Antibody variants against a HicB-like antitoxin

How does an antibody hold a surface that is part exposed backbone, part hydrocarbon and part charge? The site on this target, a HicB-like antitoxin domain protein, sets a strand edge beside a helix bearing both nonpolar and acidic side chains. Covering it displaces water, so a binder must match its shape while supplying partners for the polar groups it buries.

Target sequence: MKKYLVIFEHTSTGYSAYAPDLPGLAAFGETRAEVEQNAREGIAFHIEGLLLEGLPIPEPSTESATLEVAVA

Starting antibody variable domains: VH: EVQLVQSGAEVKKPGESLKISCKGSGYTFTSYLIGWVRQMPGKGLEWMGYIKTSIQFIRYSEKFKVQVTISADKSISTAYLQWSSLKASDTAMYYCARIPVDEGRSRPADVWGQGTLVTVSS VL: DIVMTQTPLSLSVTPGQPASISCRSSQSVLTKRGNNLLHWYLQKPGQSPQLLIYEASNRASGVPDRFSGSGSGTDFTLKISRVEAEDVGVYYCMQNLEFPYTFGQGTKVEIK

Modelled complex:
Amino acid sequence: MKKYLVIFEHTSTGYSAYAPDLPGLAAFGETRAEVEQNAREGIAFHIEGLLLEGLPIPEPSTESATLEVAVA
Amino acid sequence: EVQLVQSGAEVKKPGESLKISCKGSGYTFTSYLIGWVRQMPGKGLEWMGYIKTSIQFIRYSEKFKVQVTISADKSISTAYLQWSSLKASDTAMYYCARIPVDEGRSRPADVWGQGTLVTVSS
Amino acid sequence: DIVMTQTPLSLSVTPGQPASISCRSSQSVLTKRGNNLLHWYLQKPGQSPQLLIYEASNRASGVPDRFSGSGSGTDFTLKISRVEAEDVGVYYCMQNLEFPYTFGQGTKVEIK
Repeated sequence: MKKYLVIFEHTSTGYSAYAPDLPGLAAFGETRAEVEQNAREGIAFHIEGLLLEGLPIPEPSTESATLEVAVA
Repeated sequence: EVQLVQSGAEVKKPGESLKISCKGSGYTFTSYLIGWVRQMPGKGLEWMGYIKTSIQFIRYSEKFKVQVTISADKSISTAYLQWSSLKASDTAMYYCARIPVDEGRSRPADVWGQGTLVTVSS
Repeated sequence: DIVMTQTPLSLSVTPGQPASISCRSSQSVLTKRGNNLLHWYLQKPGQSPQLLIYEASNRASGVPDRFSGSGSGTDFTLKISRVEAEDVGVYYCMQNLEFPYTFGQGTKVEIK
């Protein structure tokens, strides 16, 4: 069981998602719930393909934080 | 009969946007990936990326990930390749191709669209 | 990226004679299950690519038995036992072990 950070971004037509530790992958959805589900299914599909072919599984190594900073 | 039918040839100027299409018929669209392949004039073939059509999940080649957008509308069995701002170097033939998946393993593309010629010149 | 190198880049063949095209990958395309993820396509003049051979040696549906593929690991060969006029075009090898999937440079086959 591996945990990958997924970044969600608003777009003009919905949401996009990507995972910093899985370069080149992208997901899209019209709602936040949809894009999250598409990313989950898509990442699972991607990892399954790597395992089937005996290729290395990228290790999750990215963290995120929300930092509060004072601005003028 | 299994077919991928692409939109017609385009003549564009640098800086214009473009969205070309690839419509699948004769099979279950959402059971296959659709990939896009570029062939520059007089050159070979290069994969740009693919989309898992049952969901909006895309794998881009690093070379193309910021240059194009791949999408699909499964309700009309259509995949798309899109540029927000064309360059003269985007002049090429673009093919879509159906990629079977068997037990999680991608198979070689087995059905190809007829190609869409995109010409970008001033 | 896995680099696929074809030789020759051009062939001129008398009808009825054999032809042979080599493809070499920069790393093995053999999976742990014993499959070579190396495939051959033909692009006839003015047409889109069509699959000829998948997994090194299996002919795709409808492909004549004069086409055969062989090889394993990094070295692969496509053979046409008797070249016909309809075989004219550019032949590409392709690997789909690792994305981006990559093609060789192509081998143009012409009738002399």

All structures and effects described here come from computation, not from experiment. Residues are numbered sequentially along each chain rather than by an antibody convention.

In the starting model, the second heavy-chain binding loop, CDR-H2, runs along the target from Gly24 to Phe28. Heavy-chain Leu33, Lys52 and Val101 gather around Phe45 on the target helix, while the light chain meets target residues Leu52 to Leu55. Each trial mutates the parent sequence, meaning the best design so far, and is compared with it.

What is the predicted consequence for binding of heavy-chain Gln56→Ile + Ile58→Tyr? Greatly reduced binding, so the parent sequence stays. Both positions keep their backbone hydrogen bonds, to target Phe28 and Ala26 respectively, and Ile56 rests against Phe28 as glutamine does. Heavy-chain Tyr58, Phe57 and Tyr60 even add packing against target Ala26, Ala27 and Gly24. These contacts do not explain the loss, and neither mutation can be blamed alone.

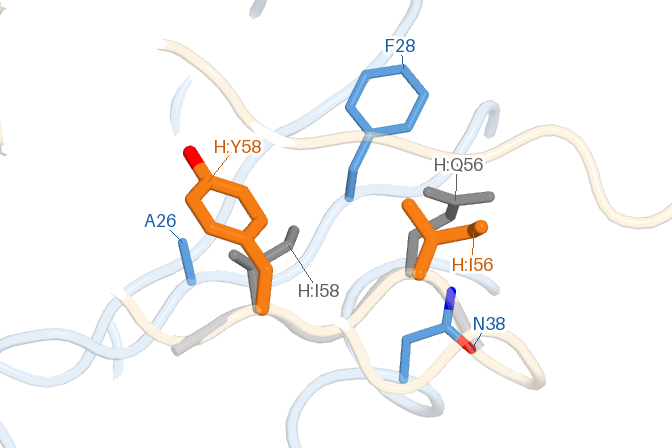
Heavy-chain Gln56→Ile + Ile58→Tyr near target Ala26, Phe28 and Asn38, with old side chains gray, new ones orange and target residues blue. In every panel, a dashed line is a polar contact in that particular model; the discussion ignores those that don't recur across predictions.

Is heavy-chain Glu103→Asn + light-chain Leu37→His a gain, a loss or neutral for binding? Neutral, by prediction, and neither mutation is kept. Heavy-chain Glu103 only grazes target Glu48 and Leu52, and asparagine grazes just the latter. Light-chain His37 turns a marginal contact with target Glu53 into a hydrogen bond, which may do little more than replace a bond to water.

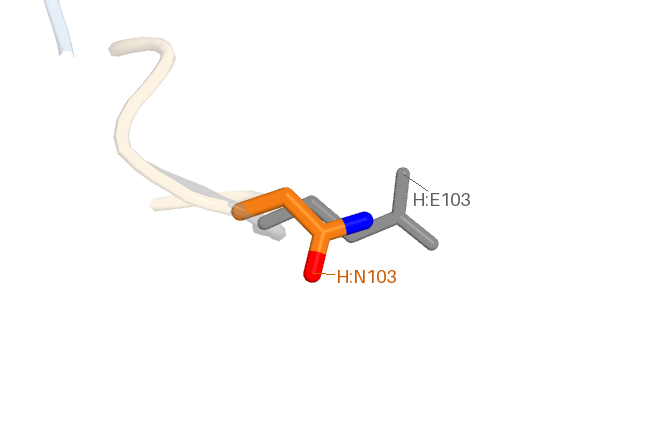
Heavy-chain Glu103→Asn, with no target residue near enough to be drawn.

With heavy-chain Gln56→Ser + light-chain Glu98→Asp, would the antibody lose grip on the target? No, its predicted grip tightens, and both mutations enter the parent sequence. Serine gives up glutamine's packing against target Phe28 in this model but keeps the backbone hydrogen bond, and the backbone of neighboring heavy-chain Ile55 now bonds to target Asn38. Light-chain Asp98 brushes target Leu55, whereas glutamate has no lasting contact. A smaller side chain may let CDR-H2 settle better, but either mutation could be responsible.

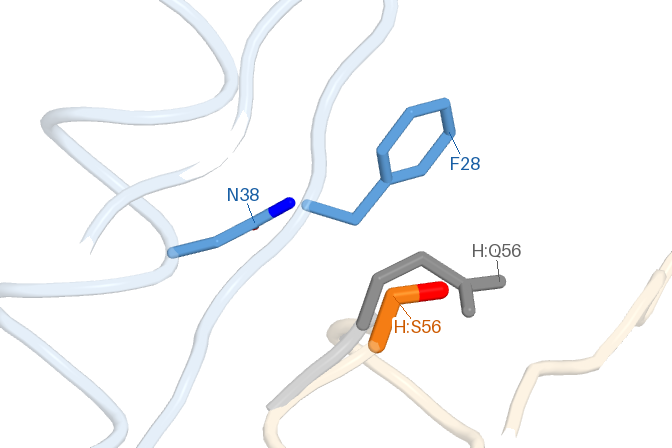
Heavy-chain Gln56→Ser beside target Phe28 and Asn38.

How does heavy-chain Lys52→Gly + Ile55→Trp fare against the target compared with the parent sequence? It is predicted to fare far worse and is set aside. In the parent, Lys52 lies against target Phe45, and Ile55 against target Asn38 and Glu41. The variant cannot be placed reliably on the target, so its contacts are unknown. Glycine removes a side chain and loosens the backbone, while tryptophan adds considerable bulk, and either could unsettle the loop.

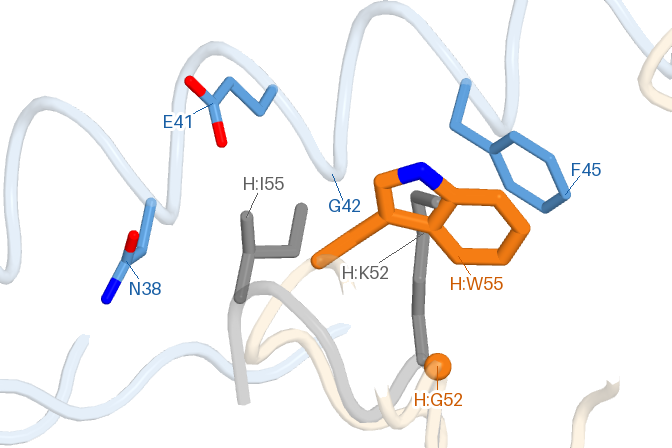
Heavy-chain Lys52→Gly + Ile55→Trp with target Asn38, Glu41, Gly42 and Phe45.

How does heavy-chain Lys52→Leu look for binding? Very poor: predicted binding deteriorates sharply, and lysine stays. Leucine still meets target Phe45, so the contacts alone give no reason. Lysine's long, flexible chain may fit along the ring in a way that branched leucine cannot, or its positive charge may suit the aromatic face and the acidic helix. The earlier glycine would offer neither feature.

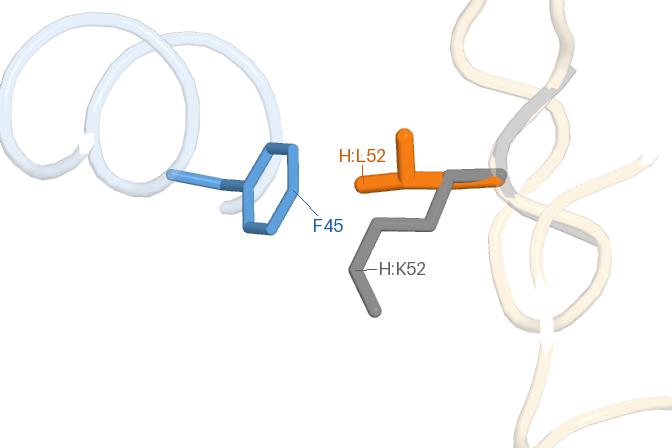
Heavy-chain Lys52→Leu next to target Phe45.

What does heavy-chain Leu33→Lys do to binding, in brief? It reduces predicted binding and is not kept. Leucine sits against target Phe45, whereas lysine hardly reaches it, and heavy-chain Arg105 also loses its packing against target Glu53. The likely cost is exchanging a compact nonpolar partner for a charged one that prefers water.

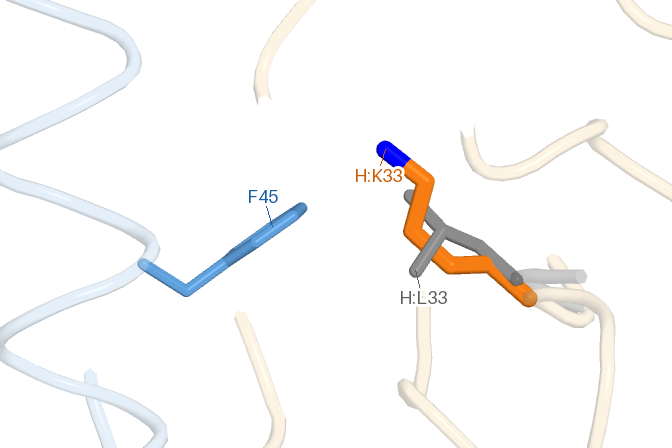
Heavy-chain Leu33→Lys next to target Phe45.

Does heavy-chain Leu33→Phe count as gain, loss or neutral? A predicted loss, so leucine remains. Phenylalanine preserves the contact with target Phe45, and heavy-chain Tyr60 gains one with target Gly24, but heavy-chain Lys52 no longer lies against Phe45. The larger ring may crowd out its neighbor. Together with the previous trial, this suggests that position 33 needs moderate size as well as nonpolar character.

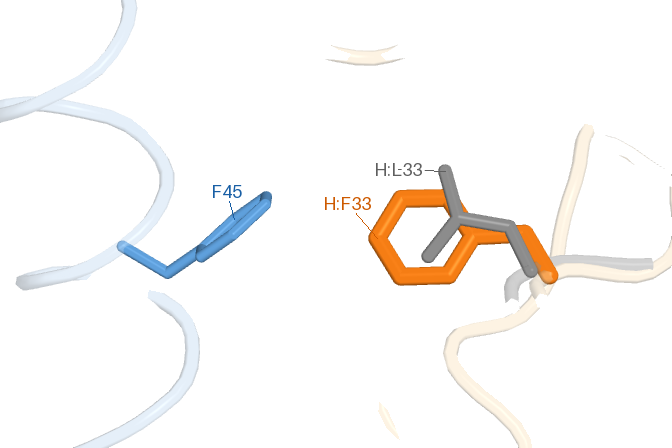
Heavy-chain Leu33→Phe beside target Phe45.

If the light-chain Thr31→Ser variant were made, would its hold on the target weaken? No, it is expected to strengthen, and serine joins the parent sequence. Both residues make only glancing contact with target Glu53, so the contacts leave the improvement unexplained. Serine keeps the hydroxyl and drops a methyl group, which might give this loop more room near the end of the target helix.

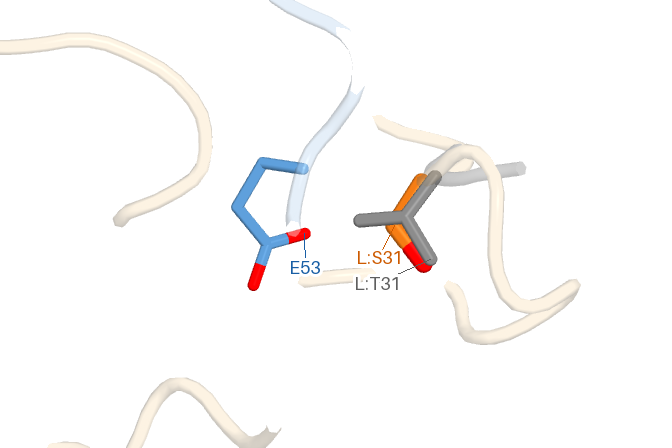
Light-chain Thr31→Ser near target Glu53.

How does heavy-chain Val101→Glu + Ser106→Ile compare with the parent sequence? It fares better in the prediction, and both mutations are carried forward. Glutamate maintains valine's packing against target Phe45, presumably through its methylene groups, and isoleucine reaches the same ring from a position where serine makes no consistent contact. Across the interface, light-chain Ser31 now hydrogen-bonds to and nestles against target Glu53, and light-chain Arg33 leans on target Leu52. Fuller burial of Phe45 is a plausible cause, although the trial does not separate the mutations.

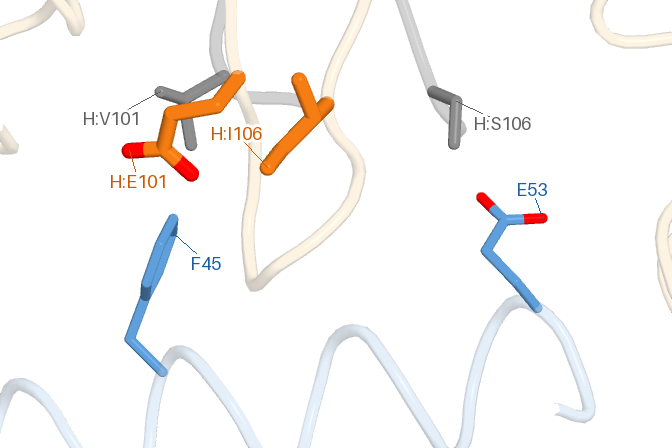
Heavy-chain Val101→Glu + Ser106→Ile with target Phe45 and Glu53.

What is the outlook for heavy-chain Arg59→Gly + light-chain Ser31→Thr? Poor: computed binding deteriorates, and the parent sequence stands. Arginine lies across target Leu25 and His46, whereas glycine only skims Gly24 and Leu25. Threonine loses serine's hydrogen bond and close packing with target Glu53. Light-chain Lys32 also loses its backbone bond to Glu53, though light-chain Arg33 gains a bond to the backbone of target Leu52. Since threonine has already ranked below serine on its own, the cost of removing the arginine remains uncertain.

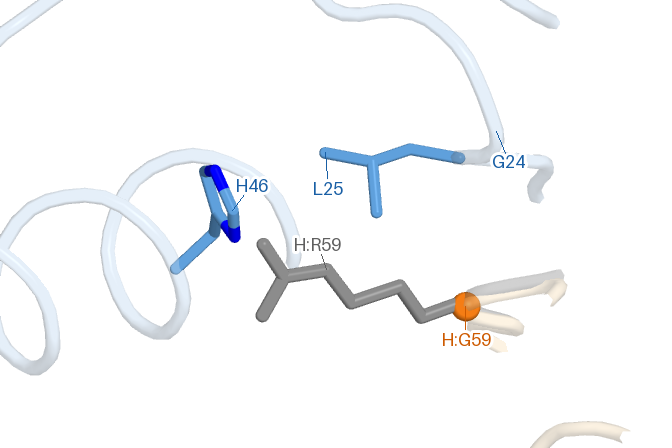
Heavy-chain Arg59→Gly near target Gly24, Leu25 and His46.

How would you summarize the effect of heavy-chain Phe57→Asp? Greatly reduced binding is predicted, and phenylalanine stays. Its ring spans target Leu25 and Ala27 on the strand and Gly42 and Ile43 on the helix. With aspartate, no dependable bound arrangement emerges. A short, charged side chain would probably leave this nonpolar space unfilled and shed water with nothing to compensate.

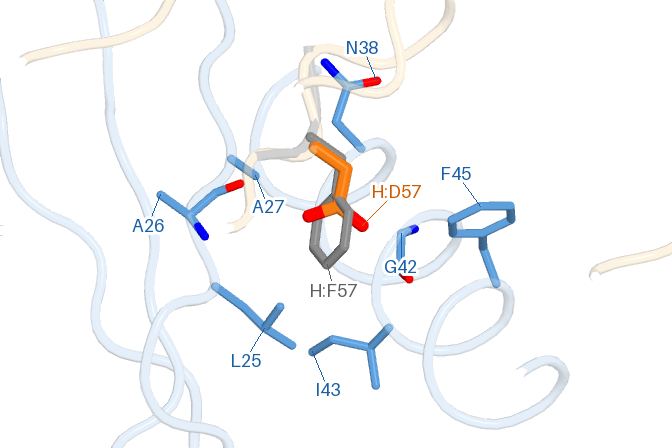
Heavy-chain Phe57→Asp, laid onto the parent's pose, among target residues including Leu25, Ala27, Gly42 and Ile43.

Which label fits heavy-chain Ile58→Val + Arg105→Gln: gain, loss or neutral? Neutral for predicted binding, leaving the parent sequence as it is. Valine keeps the backbone hydrogen bond to target Ala26 and the contact with Phe28, but loses isoleucine's packing against Ala26. Glutamine rests on target Leu52 as arginine does, suggesting that this contact needs no charge. Light-chain Ser31 also loses its packing against target Glu53, with no evident net penalty.

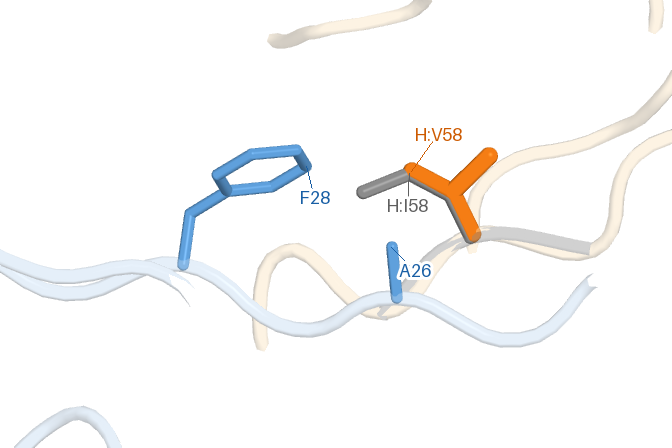
Heavy-chain Ile58→Val beside target Ala26 and Phe28.

Would heavy-chain Ile58→Val alone loosen the antibody's grip? No, the modelled grip stays about the same, and isoleucine is retained. Again the packing against target Ala26 goes, while the backbone bond and the Phe28 contact survive. Both side chains are beta-branched and suit an extended strand, which may matter more than isoleucine's extra carbon. The result also implies that heavy-chain Arg105→Gln has little effect in the preceding trial.

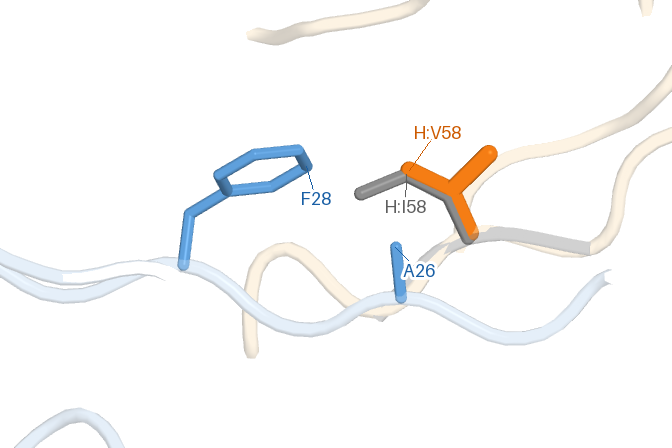
The single mutation heavy-chain Ile58→Val with target Ala26 and Phe28.

How does light-chain Leu37→Arg fare beside the parent sequence? About equally in predicted binding, so it is not adopted. Leucine scarcely meets target Glu53, whereas arginine forms a salt bridge with it. However, light-chain Arg33 loses its own salt bridge to that glutamate, and light-chain Ser31 loses its hydrogen bond and packing there. The new partner appears to displace the existing ones.

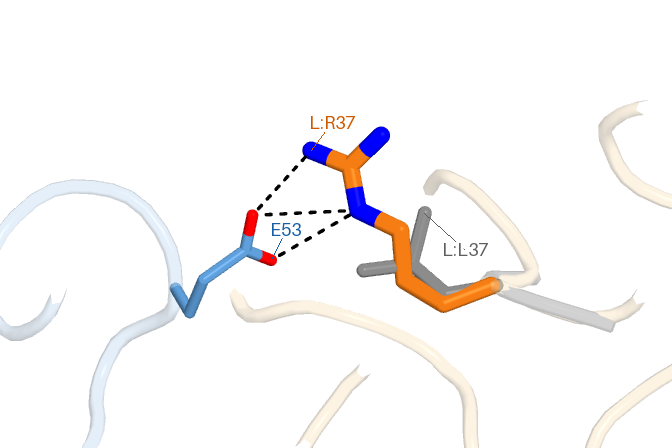
Light-chain Leu37→Arg near target Glu53.

How does binding look with light-chain Lys32→Ser? Unremarkable, with predicted binding essentially unchanged, and lysine stays. Serine keeps the backbone-to-backbone bond with target Glu53 and trades lysine's packing against Glu53 and Gly54 for hydrogen bonds to the target backbone at Leu52, Glu53 and Gly54. A small hydroxyl suits the exposed backbone at a helix end, but the exchange seems to be an even one.

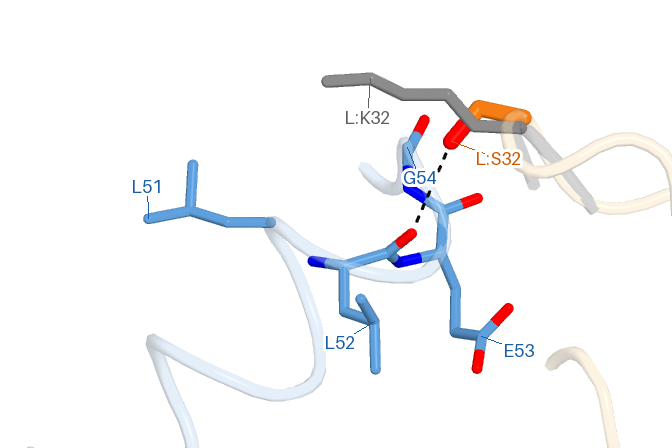
Light-chain Lys32→Ser with target Leu51, Leu52, Glu53 and Gly54.

The best design overall carries heavy-chain Gln56→Ser + Val101→Glu + Ser106→Ile and light-chain Thr31→Ser + Glu98→Asp. It is predicted to bind far better than the starting antibody, and its interface is modelled with confidence.

Its sequence: VH: EVQLVQSGAEVKKPGESLKISCKGSGYTFTSYLIGWVRQMPGKGLEWMGYIKTSISFIRYSEKFKVQVTISADKSISTAYLQWSSLKASDTAMYYCARIPEDEGRIRPADVWGQGTLVTVSS VL: DIVMTQTPLSLSVTPGQPASISCRSSQSVLSKRGNNLLHWYLQKPGQSPQLLIYEASNRASGVPDRFSGSGSGTDFTLKISRVEAEDVGVYYCMQNLDFPYTFGQGTKVEIK

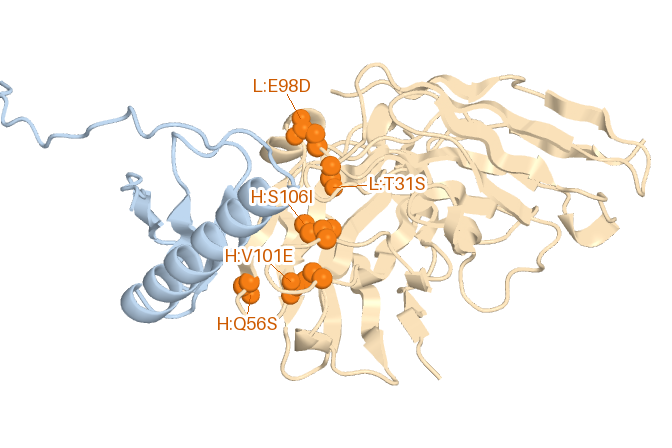
The whole final complex, with the target pale blue, the antibody pale orange and the side chains that differ from the start as orange spheres.

Along the target strand, the predictions favor backbone pairing, with heavy-chain Ser56, Ile58 and Tyr60 bonded to target Phe28, Ala26 and Gly24. Small serine serves at position 56, and isoleucine or valine at 58. Between them, heavy-chain Phe57 supplies a large nonpolar ring where strand meets helix, while heavy-chain Ile55 and Arg59 cover the surface on either side.

Around target Phe45, they favor a closely fitted heavy-chain cluster: medium-sized, nonpolar leucine at 33, lysine at 52, and Glu101 together with Ile106. Around target Glu53, they favor a small hydroxyl side chain at light-chain 31, alongside the salt bridge from light-chain Arg33, with light-chain Leu97 and Asp98 against nearby target Leu55. Light-chain 32 and 37 and heavy-chain 103 and 105 appear tolerant of the replacements tried.

In the heavy chain, the predictions argue against aspartate at 57, leucine at 52, and lysine or phenylalanine at 33, as well as the pairs Ile56 with Tyr58 and Gly52 with Trp55. Offering target Glu53 further polar partners brings no predicted benefit, so a new contact is best weighed against the water and the neighboring contacts it may displace.